# Editing a minibinder against a carboxymuconolactone decarboxylase-like protein

The target is a bacterial carboxymuconolactone decarboxylase-like domain-containing protein: MDKHDSELPKTFVAFSDRFPELQEAHQQLGKALADAGPLDEKSRALVKLGVCVGAGRESALKSHVRRSLELGLTREEIEHALVLGMNSIGFPATVAAWQWAQEALSQK

The starting binder has 68 residues: GPLTPEDRLLERMLRAAQKNYPEAAKVDIDSPANAPEIARFLYNKIDMFYFEDPEQLERAIRAYLERR

Modelled complex:
């Protein structure tokens, strides 16, 4: 038995193995979404940060903060995107997302 | 050894990247030495937010390629 220390999220791996066609379609959807309009990678990343703030998902937000840094977005740009939707989603949710982002940024 | 569910997922992701992206088609995805480049490509270019850490993805890819 080939065993290795899996670093990928176990639930995502199990779901993708159970429904491989859905995983493949999801990957294709990602490409189609990126290609659907004129926004560059940095702009799309900023939009996704805002979506993650609204969705309230700590791990996804932290992941997108790290991805944004890899793409070359600055801390100031990231923080602006995190707070931009406050008048739509509310102050408490925005502060929570901002705090999660600080934790991800400080782990560097 | 036999393929794990993670191995099957990685193979599908790698082949789909080669098929859909010309720049990925130029990378030797059979070489474990290229795992960092491959992982960064998948993490940054294939808008998949399930991976929280590009180093996590790199380790998974390297381990898979070394056993394949």
């Amino acid at each position: 038995m080939d065993k290795h220390d899996s670093e990928l999220p176990k639930t995502f791996v199990a779901f993708s193995d159970r429904f491989p066609e859905l995983q493949e379609a999801h990957q294709q959807l990602g490409k189609a979404l990126a290609d659907a309009g004129p926004l560059d990678e940095k702009s799309r990343a900023l939009v996704k940060l805002g979506v993650c703030v609204g969705a309230g998902r700590e791990s996804a937000l932290k992941s997108h903060v790290r991805r944004s840094l890899e793409l070359g977005l600055t801390r100031e740009e990231i923080e602006h995107a995190l707070v931009l939707g406050m008048n739509s989603i509310g102050f408490p949710a925005t502060v929570a997302a901002w705090q999660w982002a600080q934790e991800a940024l400080s782990q560097k | 050894g036999p393929l794990t569910p993670e191995d099957r997922l990685l193979e599908r992701m790698l082949r789909a990247a080669q098929k859909n992206y010309p720049e990925a088609a130029k990378v030797d995805i059979d070489s474990p030495a290229n795992a960092p480049e491959i992982a960064r490509f998948l993490y940054n270019k294939i808008d998949m937010f399930y991976f929280e850490d590009p180093e996590q993805l790199e380790r998974a890819i390297r381990a898979y390629l070394e056993r394949r």

The binder's first helix runs along the target from L8 to K31. Its third helix and the following loop meet target F12, K48 and the stretch from A60 to E70, while its fourth helix lies against target E7 and L8.

All structures and binding effects here are computed, not measured. Each variant edits the current lead, initially the starting binder.

## A17T/Y50H

With A17T/Y50H in the binder, is the complex more or less stable?

Result: About equally stable in the prediction, so the lead stays.

Binder T17 hydrogen-bonds to target Q27, which alanine only grazed, but binder M13 stops packing there. Histidine, like tyrosine, rests its ring on target F12.

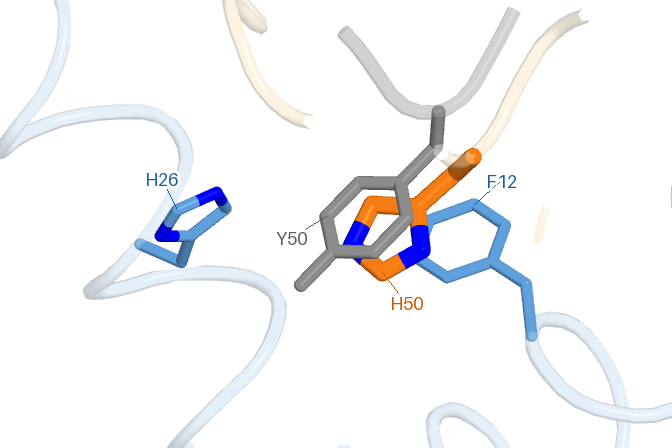
Y50H near target F12 and H26, with the old side chain gray, the new one orange and target residues blue. Here and below, any dashes link polar atoms that lie close in one sampled model; the text follows the consensus of the predictions, so the two can differ.

## K19R/F49E/A63K

How is binding affected by K19R/F49E/A63K?

Result: Positively, as modelled. This becomes the current lead.

Binder E49 keeps phenylalanine's packing on target A60 and H64, adding a hydrogen bond to H64 and salt bridges to target K48 and R57. Binder R19 pairs with target E24, and binder K63 reaches the backbone of target H4. Complementary charges probably help, though no single edit can be credited.

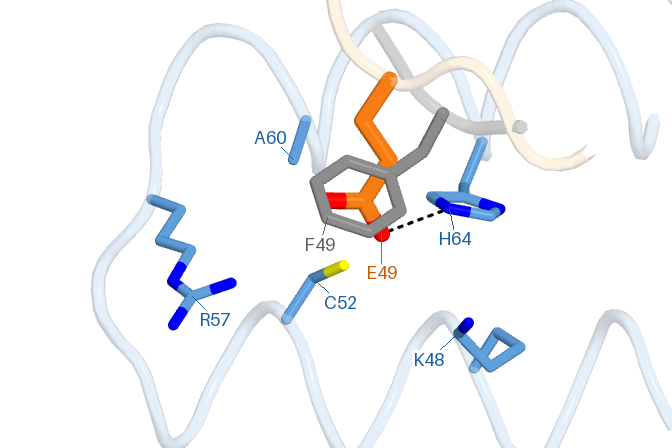
F49E among target K48, R57, A60 and H64.

## L9E/D47E/E49G

Does L9E/D47E/E49G disrupt association with the target?

Result: Yes, predicted association suffers severely. The variant is dropped.

No reliable pose emerges, leaving only the old contacts as clues. L9E puts a charge where leucine nestled against target F12 and V13, E49G removes a salt-bridging side chain, and D47E lengthens a partner of target K48.

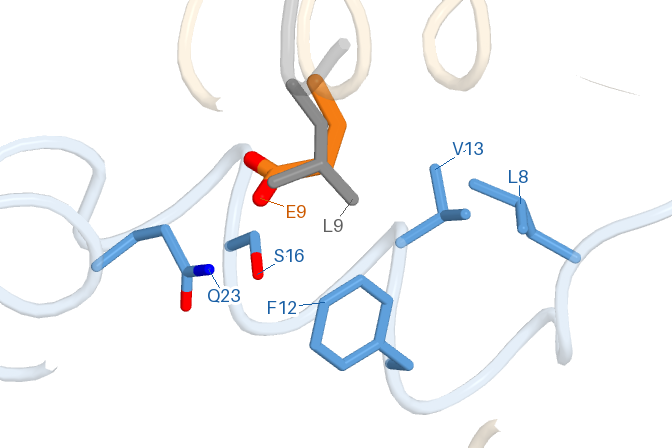
L9E near target F12, V13, S16 and Q23.

## A16F/M48I

Would the binder hold on more firmly with A16F/M48I?

Result: Yes, a firmer hold is predicted. Both edits carry forward.

Binder F16 spans target Q27, Q28 and K31, where alanine reached only Q27. Binder I48 trades methionine's contact with target F12 for target S63, H64 and R67. Broader packing may outweigh the hydrogen bonds lost by binder M13 and N20.

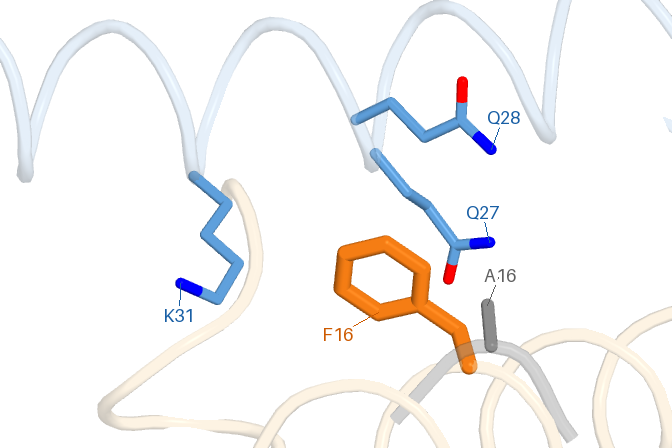
A16F beside target Q27, Q28 and K31.

## N44L/K63R

Should N44L/K63R bind worse than the current lead?

Result: No, expected binding is about the same. The lead is unchanged.

Binder L44 keeps the backbone hydrogen bond to target R67 and adds packing on target E70 and L71. Binder R63 retains the salt bridge to target E7 but loses lysine's packing. The effects may cancel, or both be small.

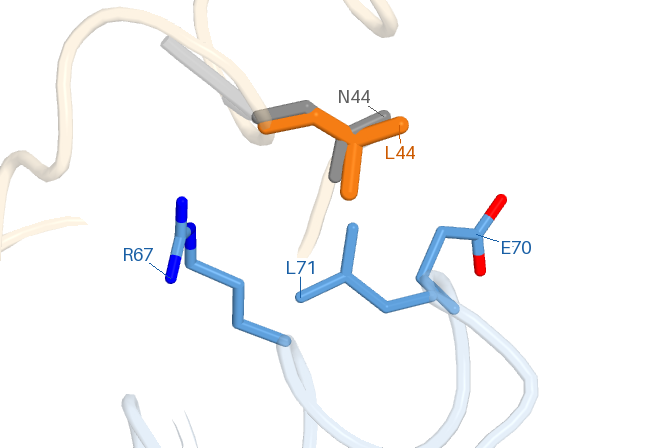
N44L beside target R67, E70 and L71.

## K45Q/Q56R

Does K45Q/Q56R make the complex more or less stable?

Result: Less stable, as computed. Neither edit is kept.

Neutral Q45 gives up the binder's salt bridge to target E41, a plausible cost. Binder R56 still bonds to target E7's backbone, but its packing moves from target L8 to E7 and P9. Binder E49 also loses target H64.

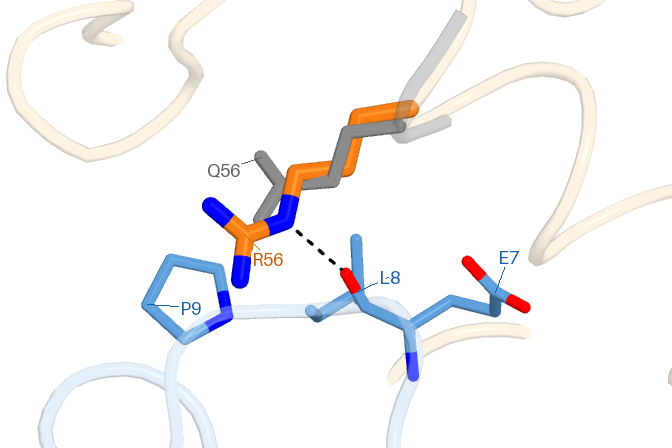
Q56R beside target E7, L8 and P9.

## I46M/D47R

What does I46M/D47R do to binding?

Result: It weakens predicted binding, so the lead stands.

Binder M46 packs more closely on target Q27. However, binder D47 had hydrogen-bonded to target H26, and arginine instead brings positive charge near target K48. Repulsion is a likely explanation.

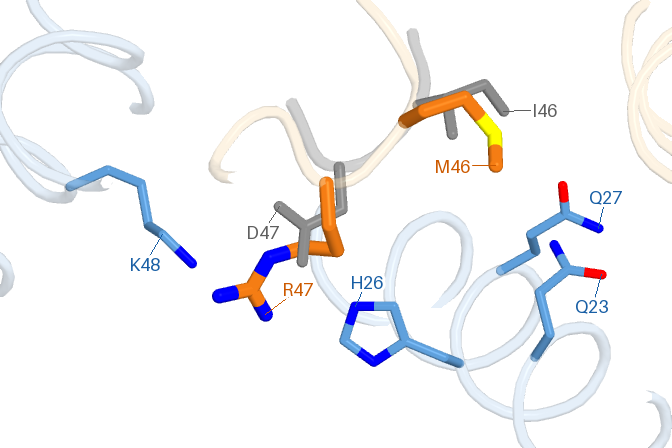
D47R and I46M near target H26, Q27 and K48.

## N44L/E52K

Is association disrupted by N44L/E52K?

Result: No, modelled association is promoted. This is the new lead.

Binder L44 again covers target E70 and L71, while binder position 52 keeps its backbone bond to target R66. Binder R40 and P54 gain contacts with target E70. Since N44L brought no gain alongside K63R, E52K may contribute, though its own contact does not show how.

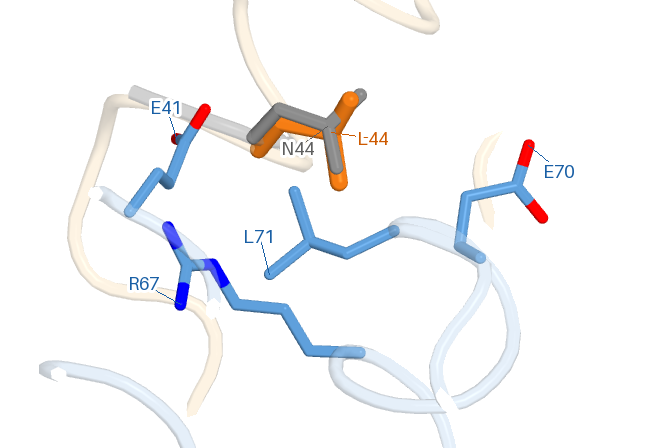
N44L with target E41, R67, E70 and L71.

## Q56H/A60L

Would Q56H/A60L give the binder a firmer hold?

Result: No, the predicted hold is less firm. The edits are discarded.

Binder H56 loses glutamine's hydrogen bond to target E7's backbone, and binder L60 keeps target L8 but loses E7. Binder E6 also loses its backbone bonds to this target loop, suggesting that bulkier residues fit poorly here.

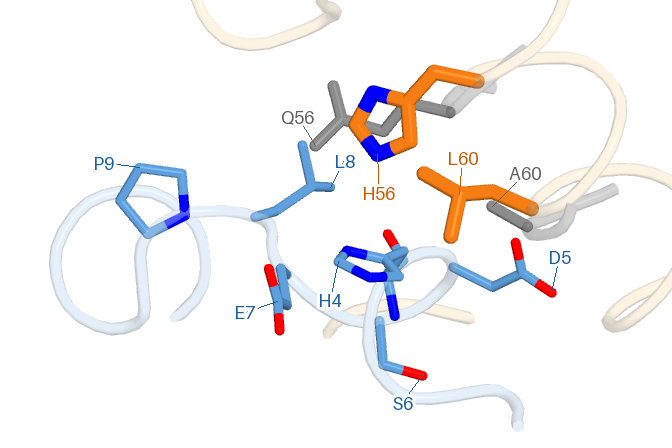
Q56H and A60L along target H4 to P9.

## E6F/F51M

Should we expect E6F/F51M to bind worse than the current lead?

Result: Yes, far worse in the prediction. The lead stays.

Binder E6 hydrogen-bonds to target S6 and the backbone of E7 and L8. Phenylalanine cannot replace those bonds, and leans on target L8 and V13. Binder M51 loses the ring's packing on target F12. Either loss could matter.

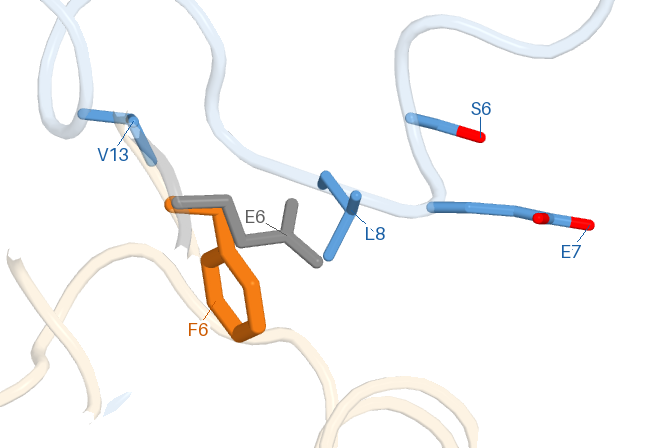
E6F near target S6, E7, L8 and V13.

## F51L/A60L

If F51L/A60L goes in, is the complex more or less stable?

Result: Less stable, as modelled. The variant is set aside.

Binder L51, like methionine, keeps target L8 but loses F12. Binder L60 touches more of the target loop, yet binder E6 again sheds hydrogen bonds there, possibly because leucine crowds the loop.

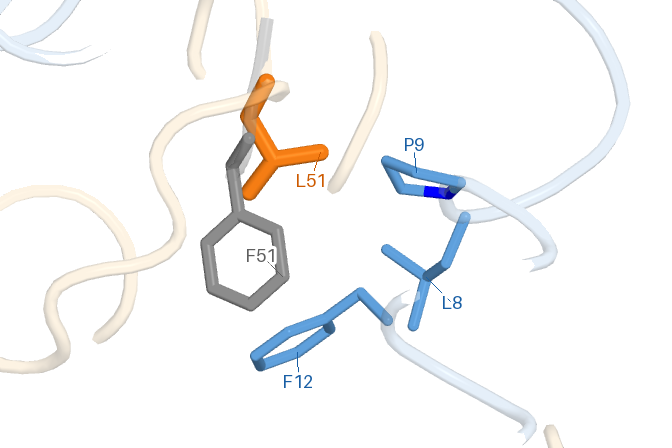
F51L beside target L8, P9 and F12.

## E6S/R8K/L44P

How does binding respond to E6S/R8K/L44P?

Result: Negatively, by prediction. None of these carries forward.

The binder's new serine seems too short for glutamate's hydrogen bonds and only touches target D5. Binder K8 preserves the salt bridge to target D17. Binder P44 loses the backbone bond to target R67 and may distort its own helix.

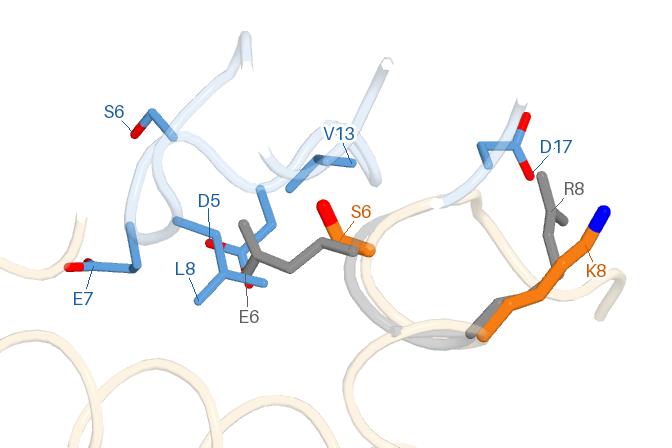
E6S and R8K near target D5, S6, L8 and D17.

## L44N/Y50F

Does L44N/Y50F disrupt association?

Result: Yes, computed association is weaker. The lead remains.

Restoring binder N44 keeps the backbone bond to target R67 but removes packing on target E70 and L71. Binder F50 still meets target F12. This suggests leucine is useful, though losing tyrosine's hydroxyl could also count.

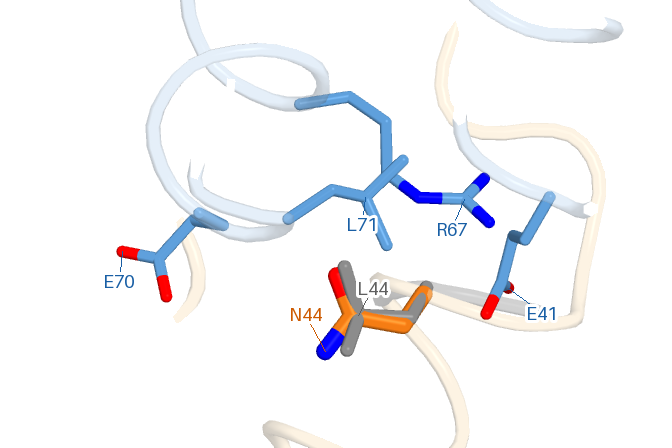
L44N near target R67, E70 and L71.

## I46L/L57V

With I46L/L57V, would the binder grip more firmly?

Result: Yes, more firmly in the prediction. This becomes the current lead.

Binder L46 only brushes target Q27, where isoleucine packed, and binder position 57 remains marginal to target L8. These contacts do not explain the gain. It may be indirect, since binder D47 gains salt bridges to target K48 and R67.

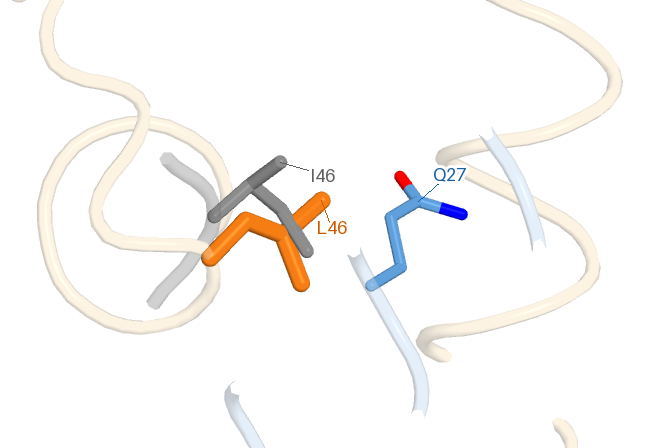
I46L beside target Q27.

## R12L/R40E

Should R12L/R40E bind less well than the current lead?

Result: Yes, predicted binding is far worse. Both edits are dropped.

Binder L12 retains packing on target P20 and E24 but loses hydrogen bonds to target S16 and Q23. Binder E40 turns a salt bridge with target E70 into a likely repulsion.

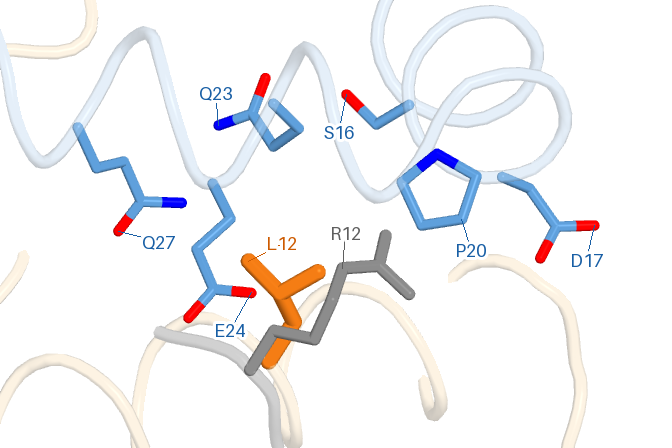
R12L near target S16, P20, Q23 and E24.

## R40P/E49R

Would R40P/E49R leave the complex more or less stable?

Result: Far less stable, as computed. The lead holds.

The variant cannot be placed with confidence. Proline removes a partner of target E70 and may strain the binder's helix, while binder R49 would face a positive patch of the target.

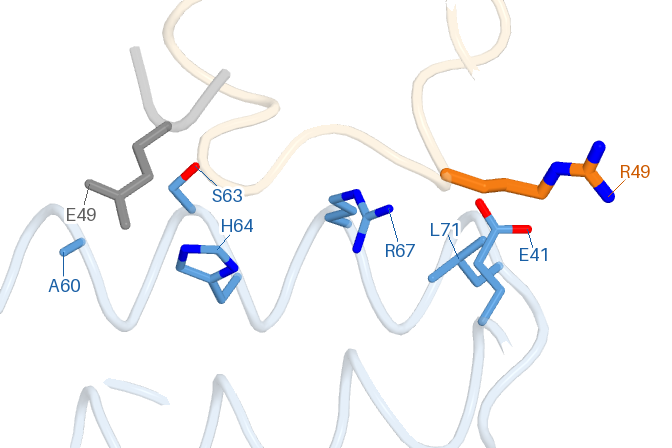
E49R laid onto the earlier design's pose, near target S63, H64 and R67.

## What this target wants

The best design carries A16F/K19R/N44L/I46L/M48I/F49E/E52K/L57V/A63K and is predicted to bind far better than the start, with a confidently modelled interface: GPLTPEDRLLERMLRFAQRNYPEAAKVDIDSPANAPEIARFLYLKLDIEYFKDPEQVERAIRKYLERR

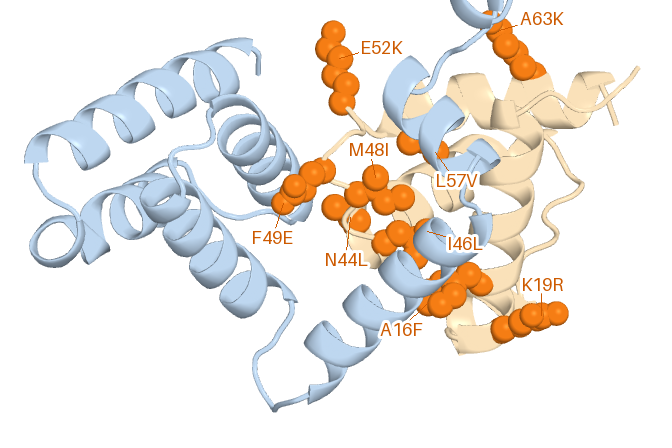
The final complex, with the target pale blue, the binder pale orange and changed side chains as orange spheres.

Because edits came in groups, preferences at single positions are inferences. Along target S6 to F12, the predictions favor hydrogen bonds from binder E6 and Q56, a small residue at binder position 60 and an aromatic ring at 51. In the binder's first helix, they favor hydrophobic L9, hydrogen-bonding R12 and broad F16, with binder L44 adding packing from the third helix.

They also favor matched charges: binder R40, K45 and K63 opposite target E70, E41 and E7, and acidic binder D47 and E49 near target K48, H64 and R67. Variants fare worse when they bring like charges together, put a charge at binder position 9, swap hydrogen-bonding anchors for hydrophobic side chains or place proline in the binder's third helix.